# Mutating a nanobody against a bacterial protein

The starting design is a nanobody that rests its CDR3 loop against the surface loops of a putative translation initiation inhibitor from bacteria. All structures and outcomes here are computed predictions, plausible but untested by experiment.

Target: MTRQLISSGSAFEEVAGYSRAVAQDPWVFVSGTSGYKNGEISDDVAEQARQALDTIAQALAQGGASLKDVVRVRAFVTEASFFERIAPVLGEAFRGVRPANTTVVTGLVDPKMKVEIEVTALKS

Starting binder: QVQLVETGGGLVQPGGSLRLSCTASGFTDDNVFMNWVRQAPGKGLEWLSLIFVKSNFTSYADSVKGRFTISRDNAKNTLYLQMNSLQPDDTAVYFCARLPVGAFEQPITSFDHWGQGTQVTVSS

Backbone model:
Amino acid sequence: MTRQLISSGSAFEEVAGYSRAVAQDPWVFVSGTSGYKNGEISDDVAEQARQALDTIAQALAQGGASLKDVVRVRAFVTEASFFERIAPVLGEAFRGVRPANTTVVTGLVDPKMKVEIEVTALKS
Amino acid sequence: QVQLVETGGGLVQPGGSLRLSCTASGFTDDNVFMNWVRQAPGKGLEWLSLIFVKSNFTSYADSVKGRFTISRDNAKNTLYLQMNSLQPDDTAVYFCARLPVGAFEQPITSFDHWGQGTQVTVSS
């Protein structure tokens, strides 16, 4: 079984010793993912969740998977009220998939981040 | 408006030293990494070093570790790169660039603010 390290081209992969995702058949593990894109992030938590899921889908594709293969989701929000804002986003992204989910309220590393999403996929 | 201005480049003989400066203005968010990046003639961008403005945590690419030192003067909003033991392959345009902490996973091409660069030429 060959472990594939999937890169985003971030300097921090070397600095912090992490990967965008790790694929080792039949699994793909995607690192916690924010709503940042091109150095910018929306003020809207639902838009942050949409962008995070798009980034996750791109990482999954490099590992030969898609959102349809996701079996585990962890969502981290900075306020309890954000759950109702991201739930429809998660519901649409995982329609017909229904992965195991944990959502918690916690602090995140950047005050502009309102949500961070982590997924694990199991390829069939 | 965040503005970054590099100074201190020039011509130096192999084995020599230079100190680059990057003065920031309009800088209101200290939850950022400040970075040095270089571009050699005909090559892509190469990340060199970062400092976390809030805590002075630093890190270096292997190619410059032990020869280059990043530092910051908070009172002057100025970032420095002390470059020692310079060799001809260090010849490049050197840029300072900013990255919000939450965007750490983004590629170096996505840094949100860049200086105009300063030329360093190492030649006998």

Numbering runs sequentially along each chain. Binder residues 100 to 107 meet target residues including Y18, Y36 and V109, and binder E105 forms a salt bridge with target R20. Nearby, the binder's F33, W47, L50 and F57 cover a hydrophobic helix patch, target A11, F12 and V15. Each round mutates the running best, initially this design.

## Round 1: P to R at position 100, S to I at position 110

The predicted verdict on this pair is an impaired binder. Beforehand, P100 rests on target Y36 and S110 on target N38. The variant cannot be placed reliably, so its contacts offer no explanation, and it is dropped.

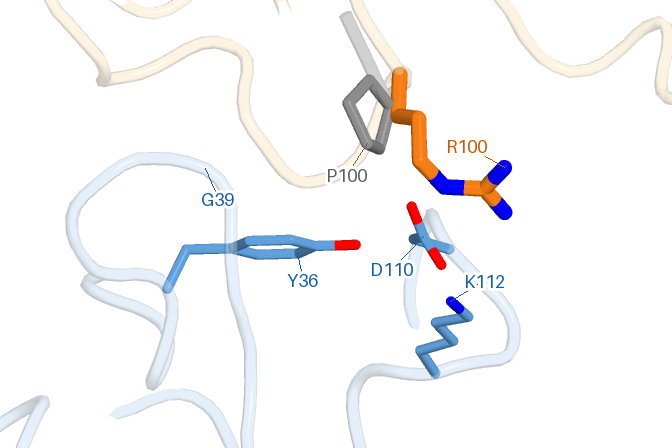
P to R at position 100, old side chain gray and new orange, with target Y36, G39, D110 and K112 in blue. Here and below, any dashes link polar atoms that lie close in one sampled model; the description keeps to bonds found in a majority of the models.

## Round 2: N to D at position 31, D to K at position 112

The computed change in binding is essentially none. Binder residue 31 touches target P111 either way, while the new lysine trades a glancing contact with target G39 for a salt bridge to target E40. Salt bridges often gain little when water competes for the charges, which may apply here. Neither mutation is kept.

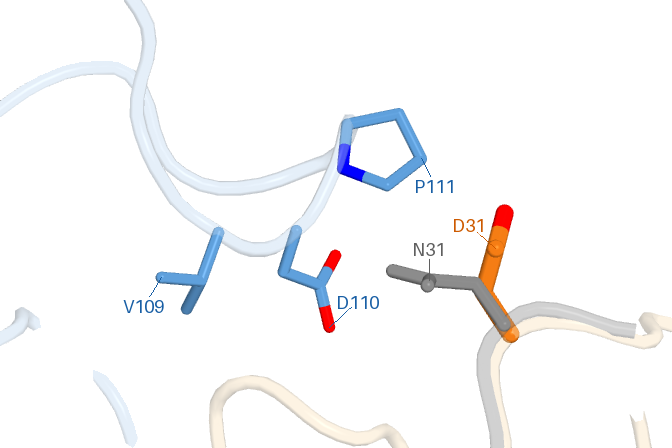
N to D at position 31, with target V109, D110 and P111.

## Round 3: D to E at position 29, F to Y at position 104

These mutations leave predicted binding about the same. Binder residue 29 still only grazes target K112. The tyrosine keeps the backbone hydrogen bond to target S10 and the packing against target F12 and Y18, with no evident partner for its hydroxyl. The starting design stays.

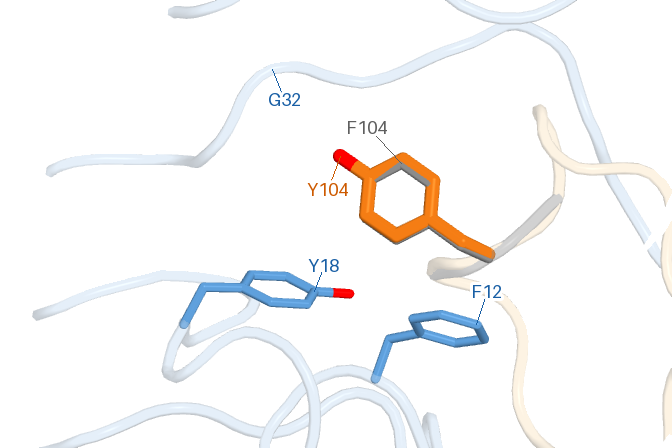
F to Y at position 104, with target F12, Y18 and G32.

## Round 4: G to N at position 102, S to T at position 110

Swap these in and the nanobody is expected to bind more weakly. The backbone of G102 originally hydrogen-bonds to target D110, and the variant has no dependable pose. There may be little room for a side chain at 102, though the threonine could also contribute. Both are discarded.

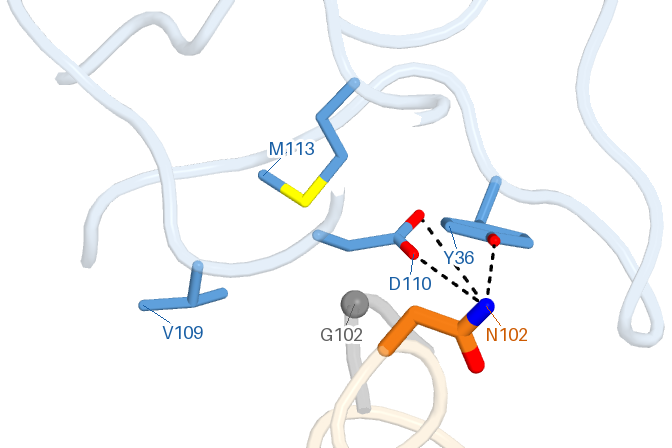
G to N at position 102, with target Y36, V109, D110 and M113.

## Round 5: P to L at position 107

This variant is modelled as a poorer binder and set aside. P107 lies against target G9, and with leucine the binding arrangement becomes uncertain. Proline restricts the backbone, so it may help hold CDR3 in shape.

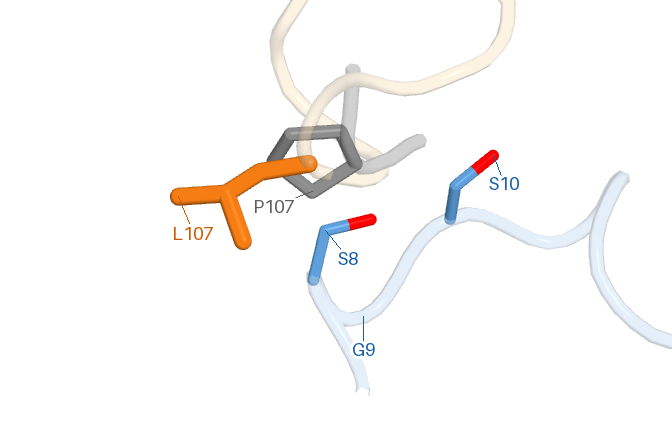
P to L at position 107, with target S8, G9 and S10.

## Round 6: Q to E at position 106

Predicted binding increases. Glutamine hydrogen-bonds to the backbone of target Y36 and N38. Glutamate bonds to the backbone of target N38 and G39, and extends its packing from target Y36 to K37 and N38. A carboxylate is a good acceptor for backbone NH groups, which probably suits this loop. The variant becomes the running best.

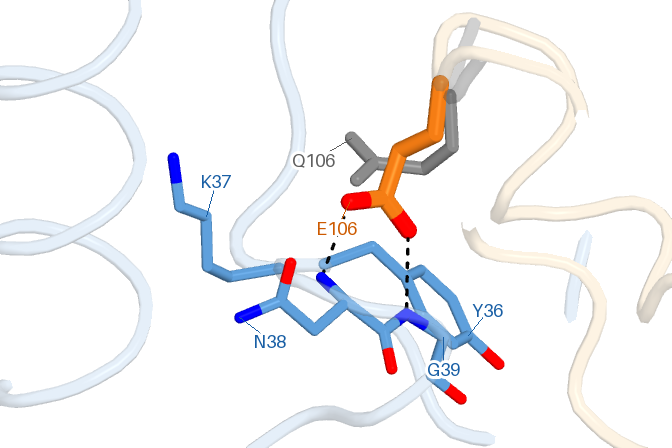
Q to E at position 106, with target Y36, K37, N38 and G39.

## Round 7: V to L at position 101, E to D at position 105

Together these strengthen modelled binding, and both carry forward. Leucine keeps valine's contact with target V109. Aspartate retains the salt bridge to target R20 and adds hydrogen bonds to target S8 and Y18, despite approaching the like charge of target E13. The shorter acid may fit better, but the credit cannot be divided between the mutations.

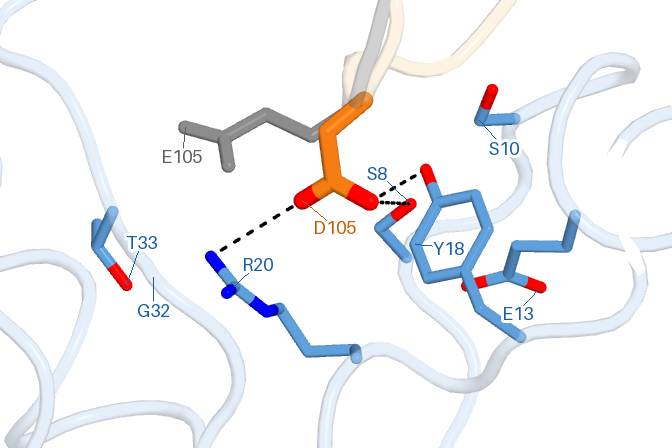
E to D at position 105, with target S8, E13, Y18 and R20.

## Round 8: G to W at position 102, D to L at position 105

With these swaps, the nanobody ends up a far weaker binder in the prediction, and no trustworthy pose emerges. Tryptophan may crowd the spot where glycine meets target D110, and leucine cannot form a salt bridge with target R20. Either could be responsible, and neither is kept.

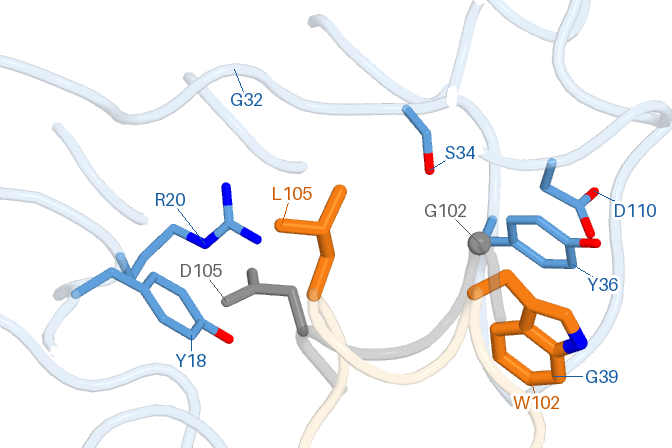
D to L at position 105 and G to W at position 102, with target Y18, R20, Y36 and D110.

## Round 9: F to W at position 57, F to Y at position 111

The computed verdict is an improved binder. F57 touches target V15, whereas the larger W57 reaches target F12 as well. Binder residue 111 goes from no stable contact to brushing target A11. Fuller coverage of the hydrophobic patch is a plausible cause, although neither mutation is tested alone. Both join the running best.

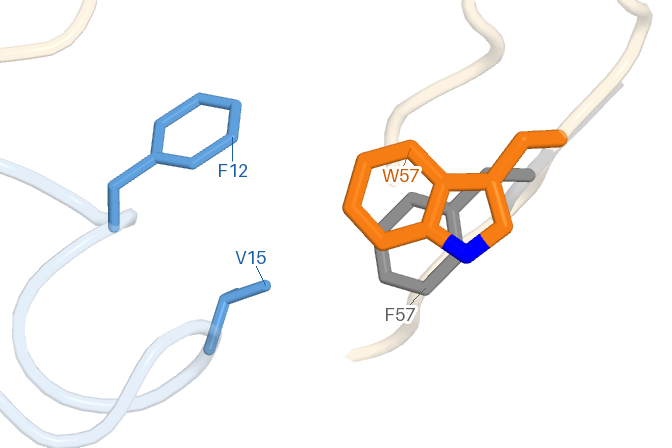
F to W at position 57, with target F12 and V15.

## Round 10: F to V at position 33

Expected binding decreases. Valine still touches target F12, and binder F52 and L99 now do too, but W57 loses that contact and S110 loses a backbone hydrogen bond with target G39. The aromatic ring may help organize its neighbours. F33 stays.

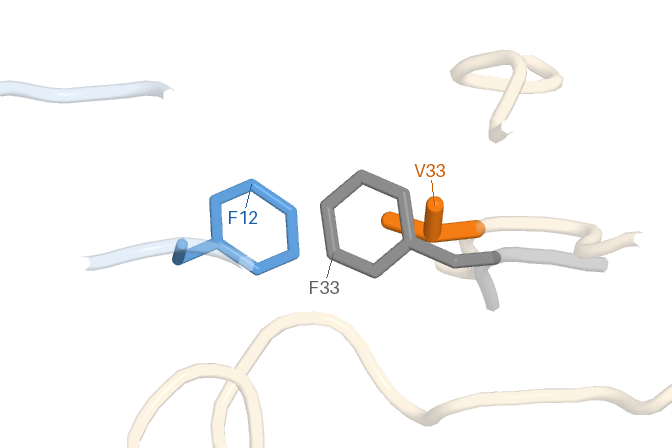
F to V at position 33, with target F12.

## Round 11: D to Q at position 105, S to L at position 110

This pair weakens predicted binding and is dropped. Glutamine gains a hydrogen bond to the backbone of target G32 but gives up the salt bridge to target R20. Leucine touches target N38 without serine's hydrogen bonds to target N38 and G39. Either loss could matter.

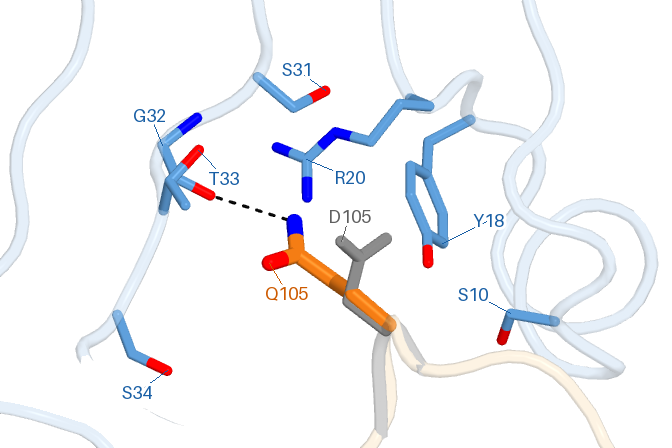
D to Q at position 105, with target Y18, R20 and G32.

## Round 12: F to L at position 33, D to Q at position 105

Make these swaps and the model gives a weaker binder. Leucine maintains contact with target F12, while glutamine again exchanges the salt bridge for a bond to target G32. The repeat suggests that the charge matters, but losing the ring at 33 is costly by itself in round 10. The running best stands.

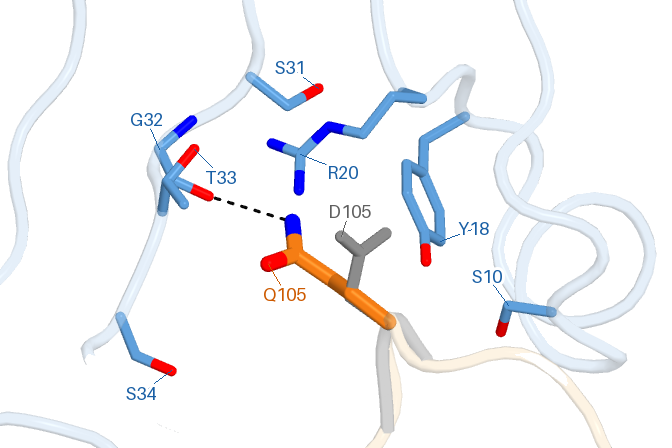
D to Q at position 105, with target S10, Y18, R20 and G32.

## Round 13: L to Y at position 101, P to A at position 107

The prediction marks this variant as impaired. Tyrosine keeps leucine's contact with target V109 but loses target D110, and alanine still meets target G9. A more flexible CDR3 would fit with round 5, though the tyrosine may share the blame. Neither is retained.

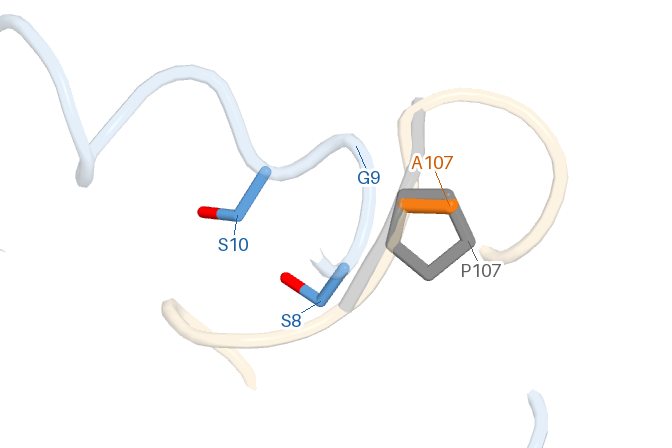
P to A at position 107, with target S8, G9 and S10.

## Round 14: S to G at position 110

Computed binding shows no real change. Serine hydrogen-bonds to target N38 and G39, which glycine only skims, while binder D105 gains a hydrogen bond to target S8. Serine's bonds therefore seem dispensable or compensated for. The running best keeps S110.

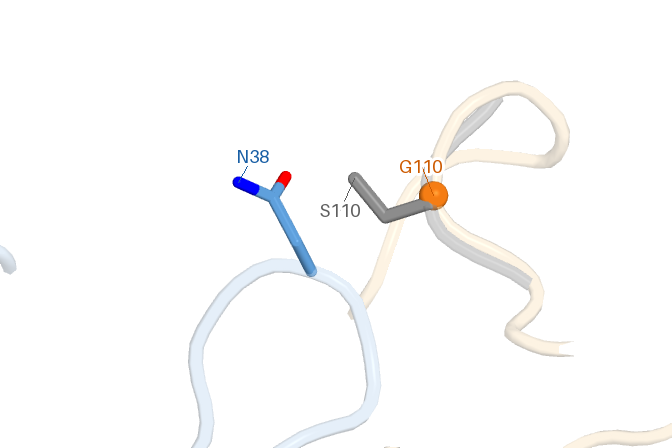
S to G at position 110, with target N38.

## Round 15: F to W at position 104

This mutation strengthens predicted binding and is kept. Like phenylalanine, tryptophan lies against target F12 and Y18 and makes a backbone hydrogen bond to target S10. Elsewhere, binder D62 gains a backbone hydrogen bond to target E14. The larger ring may fill the space better, but its unchanged partners leave the cause unsettled.

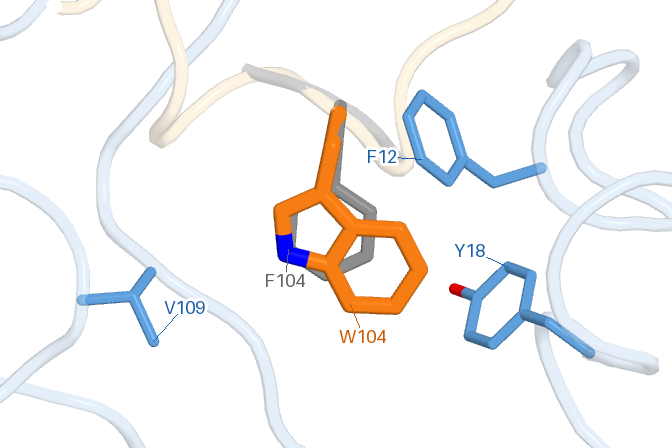
F to W at position 104, with target F12, Y18 and V109.

## The best design

The round 15 variant ranks highest, with predicted binding far better than the start. It differs by W57, L101, W104, D105, E106 and Y111.

Final binder: QVQLVETGGGLVQPGGSLRLSCTASGFTDDNVFMNWVRQAPGKGLEWLSLIFVKSNWTSYADSVKGRFTISRDNAKNTLYLQMNSLQPDDTAVYFCARLPLGAWDEPITSYDHWGQGTQVTVSS

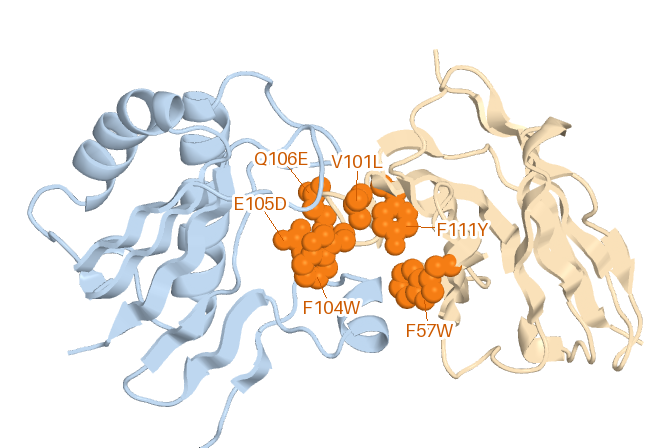
The final complex, target pale blue and binder pale orange, with side chains that differ from the start as orange spheres.

## What this target wants

The predictions favor large aromatic side chains around target F12, V15 and Y18: phenylalanine at binder position 33 and tryptophan at 104 and probably 57. They also favor two acids in CDR3, aspartate at 105 facing target R20 and glutamate at 106 facing the backbone of target N38 and G39. Leucine at 101 suits target V109, although the evidence for binder positions 57, 101, 105 and 111 comes only from paired mutations.

Glycine at 102 and proline at 107 appear worth preserving, while 110 accepts serine or glycine. The predictions argue against shrinking 33 or replacing the proline at 107 and, less directly, against removing the charge at 105 or adding bulk at 100, 102 or 110.